Improving a Predicted Antibody Interface on an Archaeal PRC-Barrel Protein

The target is a PRC-barrel domain-containing protein from Archaea, and the sequence shown may be only one domain of it. The binder is an antibody Fv, a heavy and a light variable domain, marked H: and L: below. Residues are numbered straight along each chain, not by an antibody scheme.

Target sequence: MTRKYIIARQLGGKAVITASGEKIGRLDDVVVNEVTGGLVSILVEPEPSAKANMPYPKDERGYCQIPYDRVNAVGEMVVIRDID

Starting design: VH: QVQLQQSGPELVRPGVSVKISCKGSGHTSTNYLIHWVRQSHVKSLEWIGVINPALDFINYNQRFKGKATMTVDKSSSTAYLELARLTSEDSAIYYCSRSSLVSPVEFEYWGQGTTLTVSS VL: DIMLTQSPLSLPVSLGDQASISCRSSQGIDPSDPDAFFEWYLQKPGQSPKLLIYKISNRASGVPDRFSGSGSGTDFILKISRVEAEDLGVYYCFQVSDTSITFGGGTKLEIK

The site centred on a target loop running from Glu34 to Leu39, with the strand residue Val74, the nearby loop residue Val71 and the helix residue Tyr68 around it. In the starting model the heavy chain did most of the work. H:Leu33, H:Phe57, H:Pro104 and H:Val105 packed against the loop, the H:Asn59 side chain hydrogen-bonded to the backbone of Val35, and H:Leu101 paired backbone to backbone with Leu39. The light chain added L:Pro34 on Tyr68 and L:Ile101 on Val35. All the structures and effects below were computed by a model, and no experiment has confirmed them. Each mutant was built on the best design so far, the current lead.

Mutant 1. L:D33E/L:D98Y changed two light-chain loop residues at the edge of the site. L:Asp33 made only slight contact with Met1, and L:Asp98 only slight contact with Met1, Thr2 and Val35. So, this mutant versus the current lead: the two were predicted to bind about the same, and the lead stayed. L:Glu33 lost steady contact, while L:Tyr98 packed on Arg3 and Val35 and hydrogen-bonded to Glu34. L:Asp35 also formed a salt bridge with Arg3. The added contacts apparently counted for little at this edge.

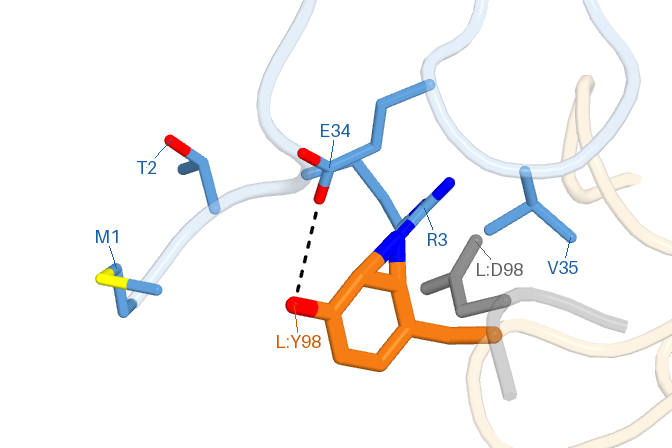
Close-up of L:D98Y, with the old side chain gray, the new one orange, and target residues Met1, Thr2, Arg3, Glu34 and Val35 blue. Throughout, dashed lines are the polar contacts of just the one model drawn; the description keeps to bonds found in a majority of the models.

Mutant 2. H:P104I replaced a proline in the third heavy-chain loop that packed on Thr36 and Gly38. Predicted binding strength seemed lower than for the current lead, which was kept. H:Ile104 still packed on Thr36 but no longer on Gly38. Elsewhere H:Val50 gained packing on Thr36, and H:Asn52 a hydrogen bond to the backbone of Gly37. With one contact lost and two gained, the contacts alone do not explain the drop.

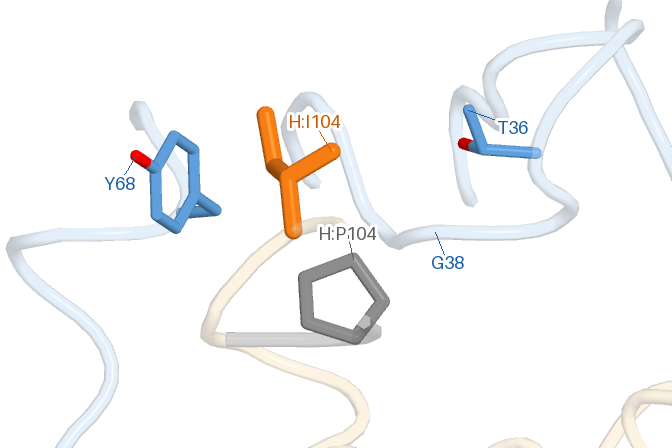
Close-up of H:P104I beside target residues Thr36, Gly38 and Tyr68.

Mutant 3. H:L55F/H:P104V paired a change in the second heavy-chain loop with another at position 104. H:Leu55 had touched Gln10, Val30 and Val32 only lightly, and H:Pro104 packed on Thr36 and Gly38. H:L55F/H:P104V vs. the current lead: predicted weaker, and not carried forward. H:Phe55 packed on Gln10, Val30 and Val74, and H:Val104 kept both of the proline's contacts. The contacts therefore do not account for the loss, nor can it be assigned to either mutation.

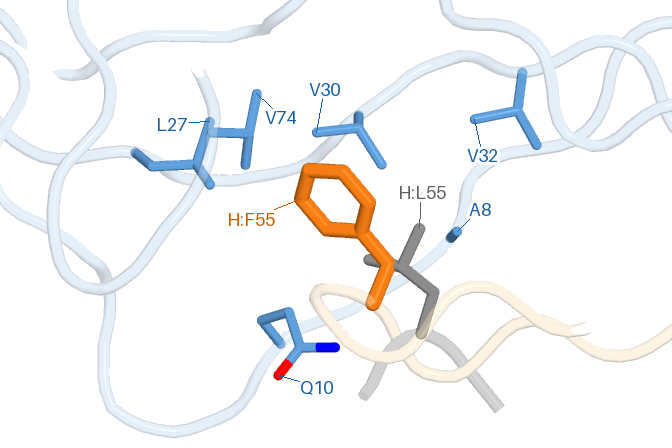
Close-up of H:L55F beside target residues Ala8, Gln10, Leu27, Val30, Val32 and Val74.

Mutant 4. L:D33N removed the negative charge of L:Asp33, which made only slight contact with Met1. So, L:D33N versus the current lead: the model expected equal binding, and the lead was unchanged. L:Asn33 merely brushed Lys4. A side chain with so little contact before and after would be expected to matter little.

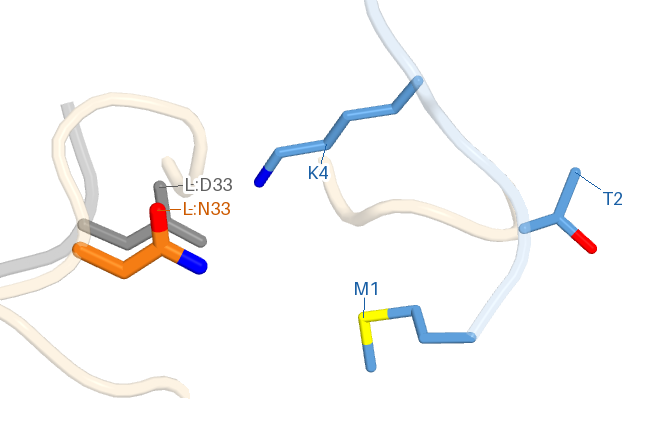
Close-up of L:D33N beside target residues Met1, Thr2 and Lys4.

Mutant 5. H:F57Q/H:V105H put polar side chains at two packing positions. H:Phe57 lay against Glu34, Thr36 and Gly37, and H:Val105 against Thr36. Predicted binding strength seemed far lower than for the current lead, which stayed in place. The model could not place either new residue with confidence, so no new contacts can be read. Loss of apolar surface against the loop is a plausible cause, but the two mutations were not separated.

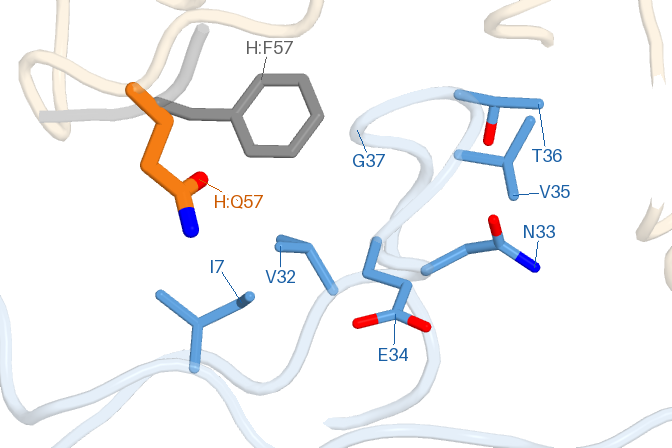
Close-up of H:F57Q, the mutant laid onto the earlier design's pose, with target residues Ile7, Val32, Asn33, Glu34, Val35, Thr36 and Gly37.

Mutant 6. H:T30Y enlarged a first-loop residue that had no steady contact with the target. H:T30Y vs. the current lead: predicted equivalent, so the lead stayed. H:Tyr30 found no steady contact either, which fits the lack of effect.

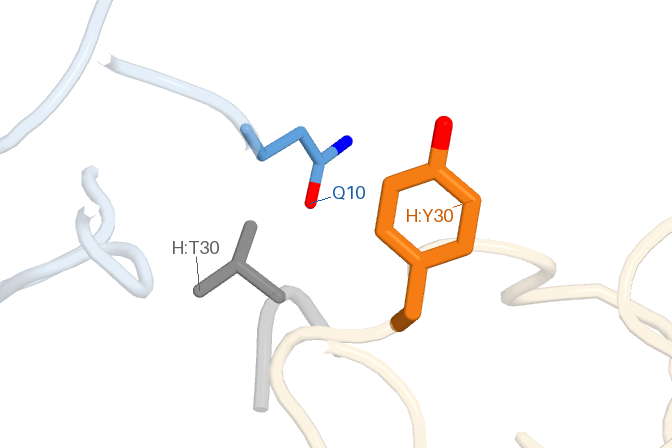
Close-up of H:T30Y, the old binder laid onto the new pose, with target residue Gln10.

Mutant 7. H:L33F/H:N59L altered two residues facing the central loop: H:Leu33, which packed on Gly37, and H:Asn59, whose side chain hydrogen-bonded to the backbone of Val35. So, this mutant versus the current lead: it was predicted to bind far more weakly, and the lead was retained. Neither new side chain was confidently placed. Leucine at 59 cannot replace asparagine's side-chain hydrogen bond, which may have contributed, but the larger phenylalanine at 33 was not tested apart from it.

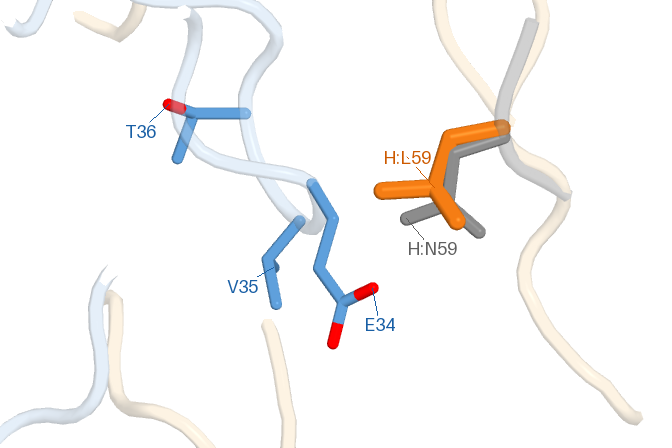
Close-up of H:N59L, the mutant laid onto the earlier design's pose, with target residues Glu34, Val35 and Thr36.

Mutant 8. H:T30K/H:P104F joined a change at the contact-free H:Thr30 to one at H:Pro104, still packed on Thr36 and Gly38. Predicted binding strength seemed lower than for the current lead, which was kept. H:Lys30 made no steady contact, and H:Phe104 only grazed Thr36, although H:Asn52 gained a hydrogen bond to the backbone of Gly37. The bulkier phenylalanine may have fitted poorly, but the pair leaves that unproven.

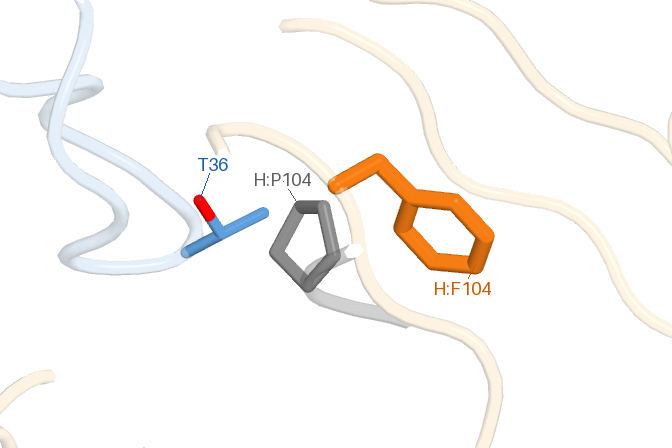
Close-up of H:P104F, the old binder laid onto the new pose, with target residue Thr36.

Mutant 9. L:P34G stripped the side chain from L:Pro34, which packed on Tyr68. L:P34G vs. the current lead: predicted equivalent, with no change of lead. L:Gly34 lightly touched Arg3, and neighbouring L:Asp35 gained a salt bridge with Arg3. The proline's packing seems to have carried little weight.

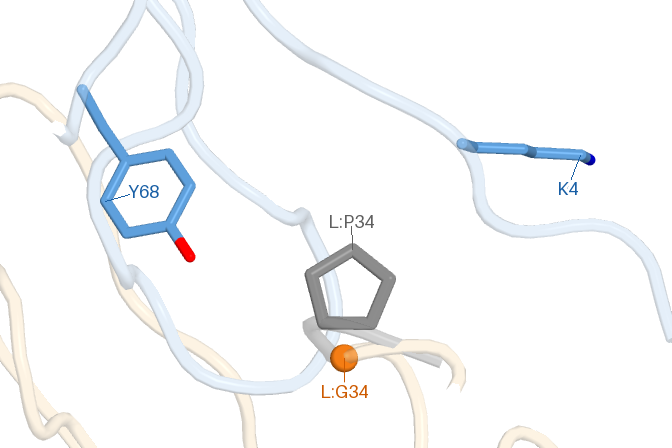
Close-up of L:P34G beside target residues Lys4 and Tyr68.

Mutant 10. H:L101I exchanged one apolar side chain for another in the third heavy-chain loop. H:Leu101 packed on Val74 and paired through its backbone with Leu39. So, H:L101I versus the current lead: the predictions put them level, and the lead stayed. H:Ile101 kept both contacts and also packed on Gly38 and Leu39, while H:Val102 reached Leu39. Leucine and isoleucine are alike in size and polarity, which fits the small effect.

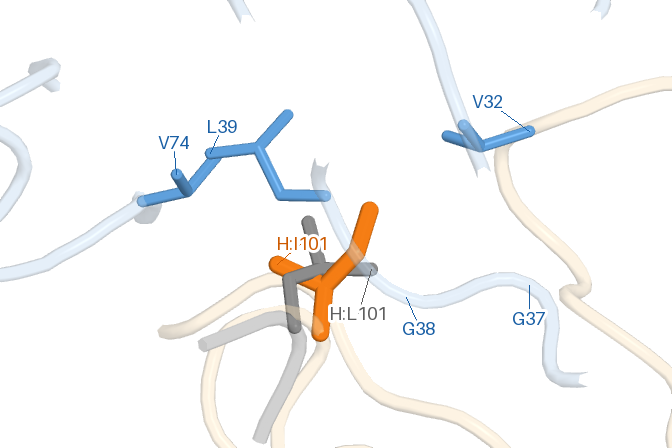
Close-up of H:L101I beside target residues Val32, Gly37, Gly38, Leu39 and Val74.

Mutant 11. H:L101F/L:S100T brought an aromatic ring to the same heavy-chain position and a slightly larger residue to L:Ser100, which had no steady contact. Predicted binding strength seemed higher than for the current lead, so this mutant became the new lead. H:Phe101 kept the backbone pairing with Leu39 and packed on Leu39 and Tyr68, while L:Thr100 only skimmed Val35. The pose also shifted: H:Asn52 and H:Asn59 gained hydrogen bonds to the backbones of Gly37 and Glu34, and H:Phe57 lost Thr36. The larger aromatic surface is a likely contributor, but the mutations were not isolated.

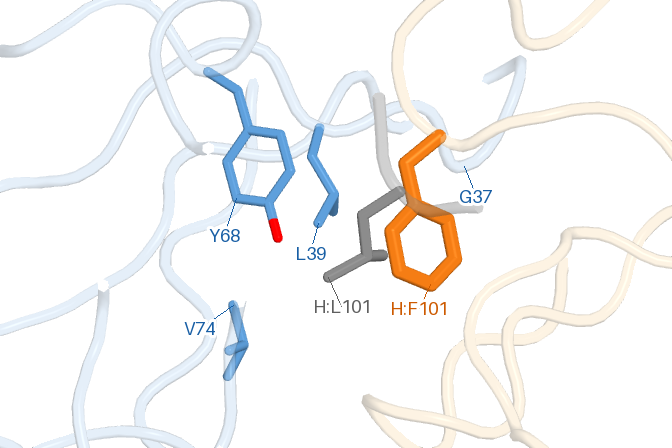
Close-up of H:L101F beside target residues Gly37, Leu39, Tyr68 and Val74.

Mutant 12. H:F57Y/L:D33I worked on this new lead, where H:Phe57 packed on Ile6, Glu34 and Gly37 and L:Asp33 had no steady contact. H:F57Y/L:D33I vs. the current lead: predicted equivalent, and not carried forward. H:Tyr57 kept Glu34 and Gly37 and added a hydrogen bond to the backbone of Glu34, but no longer packed on Ile6. L:Ile33 stayed free of steady contact. Tyrosine keeps the aromatic ring, which may be why the change was tolerated.

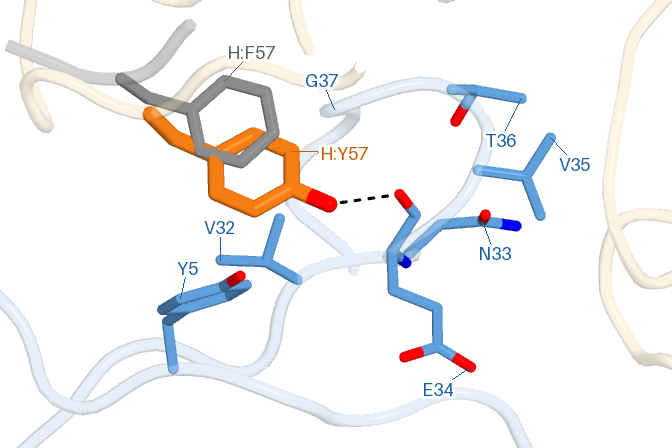
Close-up of H:F57Y beside target residues Tyr5, Val32, Asn33, Glu34, Val35, Thr36 and Gly37.

Mutant 13. H:F101Y added a hydroxyl to the ring packed on Leu39 and Tyr68. So, H:F101Y versus the current lead: no predicted difference, and the lead remained. H:Tyr101 held the same packing and the same backbone pairing with Leu39. Elsewhere, H:Phe57 gained Val32 and H:Asn52 lost its hydrogen bond to Gly37. The shared aromatic ring probably explains the similarity.

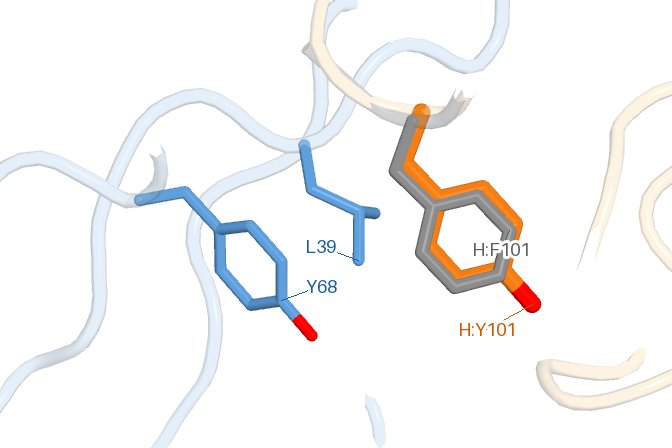
Close-up of H:F101Y beside target residues Leu39 and Tyr68.

Mutant 14. H:N31I replaced a polar first-loop residue that had no steady contact in the lead. Predicted binding strength seemed higher than for the current lead, and H:N31I was carried forward. H:Ile31 packed on Leu11 and Val74 and paired backbone to backbone with Val74. The pose shifted again: H:Phe101 now reached Val30 and Val32, and H:Phe57 regained Thr36, while H:Asn59 lost its hydrogen bond to Glu34. An apolar side chain suits apolar neighbours such as Leu11 and Val74, a likely part of the gain.

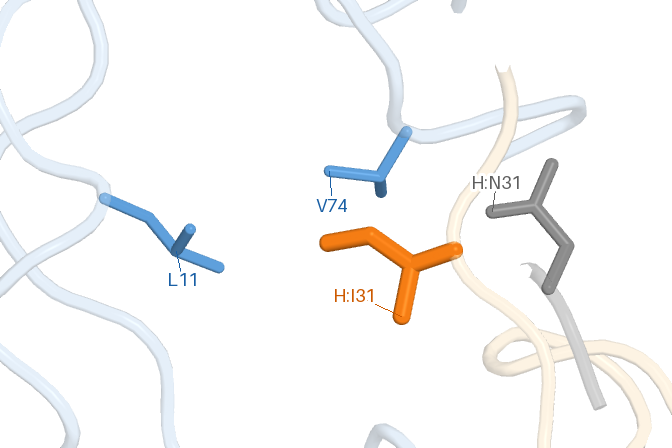
Close-up of H:N31I beside target residues Leu11 and Val74.

Mutant 15. H:L33H tested a polar ring in place of the leucine packed on Gly37. H:L33H vs. the current lead: predicted far weaker, so the lead stood. H:His33 still packed on Gly37 and even hydrogen-bonded to its backbone. However, H:Ile31 lost its backbone pairing with Val74, H:Val50 its packing on Thr36, and H:Asn52 its hydrogen bond to Gly37. A polar group probably suits this packed spot poorly.

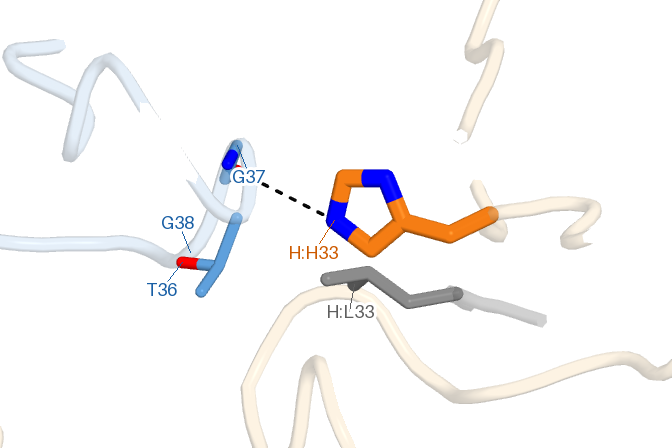
Close-up of H:L33H beside target residues Thr36, Gly37 and Gly38.

Mutant 16. L:P34G/L:T99D returned to the light chain. In this lead L:Pro34 packed on Tyr68 and hydrogen-bonded to it through its own backbone, while L:Thr99 lightly touched Val35. So, this mutant versus the current lead: predicted binding was about the same, and the lead was kept. L:Gly34 only skimmed Tyr68, and L:Asp99 made slight contact with Arg3 and Val35. L:Ile101 gained Val35, but L:Asp33 lost a salt bridge with Arg3 and L:Lys55 a hydrogen bond to Tyr68. The contacts do not show why these losses cost so little.

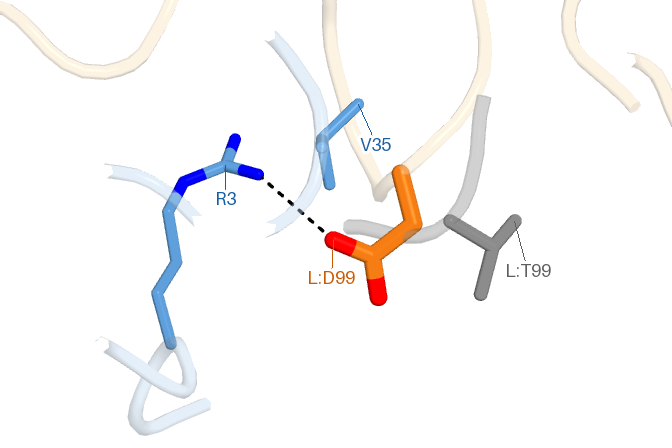
Close-up of L:T99D beside target residues Arg3 and Val35.

Mutant 17. H:L33N placed a smaller, polar side chain where H:Leu33 packed on Gly37. Predicted binding strength seemed lower than for the current lead, which was kept. H:Asn33 packed on Gly37 and hydrogen-bonded to its backbone, and H:Asn59 gained a hydrogen bond to Glu34. Against that, H:Asn52 lost its hydrogen bond to Gly37, H:Leu55 its packing on Ala8, and H:Phe57 its packing on Thr36. As with histidine, the new hydrogen bond apparently did not make up for the lost apolar side chain.

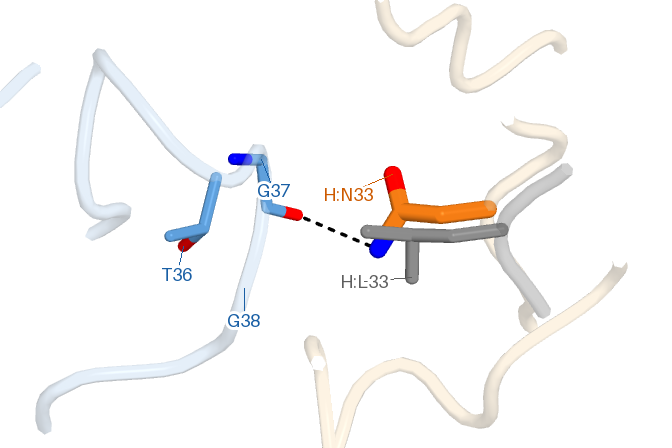
Close-up of H:L33N beside target residues Thr36, Gly37 and Gly38.

The overall best was therefore the lead from mutant 14, which carries H:N31I, H:L101F and L:S100T. It was predicted to bind far more strongly than the starting design, through an interface modelled with moderate confidence.

Final design: VH: QVQLQQSGPELVRPGVSVKISCKGSGHTSTIYLIHWVRQSHVKSLEWIGVINPALDFINYNQRFKGKATMTVDKSSSTAYLELARLTSEDSAIYYCSRSSFVSPVEFEYWGQGTTLTVSS VL: DIMLTQSPLSLPVSLGDQASISCRSSQGIDPSDPDAFFEWYLQKPGQSPKLLIYKISNRASGVPDRFSGSGSGTDFILKISRVEAEDLGVYYCFQVSDTTITFGGGTKLEIK

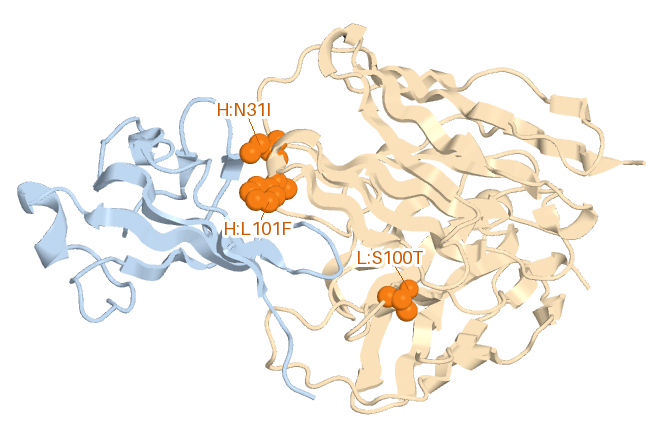
The whole final complex, target pale blue and binder pale orange, with the side chains that differ from the start as orange spheres.

What does this target want from a binder? The predictions favor a mostly apolar heavy-chain surface against the Glu34 to Leu39 loop and the strand beside it. At H:33 they favor leucine: histidine and asparagine each weakened the modelled interface alone, despite new hydrogen bonds, and phenylalanine failed only in a pair. At H:101 an aromatic ring looks best, with phenylalanine and tyrosine level, though the gain over leucine arrived together with L:S100T. At H:31 isoleucine has the clearest support, since it was changed alone and met Leu11 and Val74.

H:57 appears to want an aromatic side chain, and H:59 an asparagine that can hydrogen-bond to the loop backbone, but the evidence at both comes from paired mutations. Proline is the predicted choice at H:104. Isoleucine was weaker alone, and valine and phenylalanine were weaker in pairs, for reasons the contacts leave open.

The light chain looks more forgiving. Changes at L:33, L:34, L:98 and L:99 left predicted binding about level, even though the final model shows L:Asp33, L:Asp35 and L:Asp98 in salt bridges with Arg3. The predictions advise against polar replacements at H:33, against disturbing H:Pro104, and against judging a mutation by its new contacts alone, because several mutants gained contacts and still came out weaker.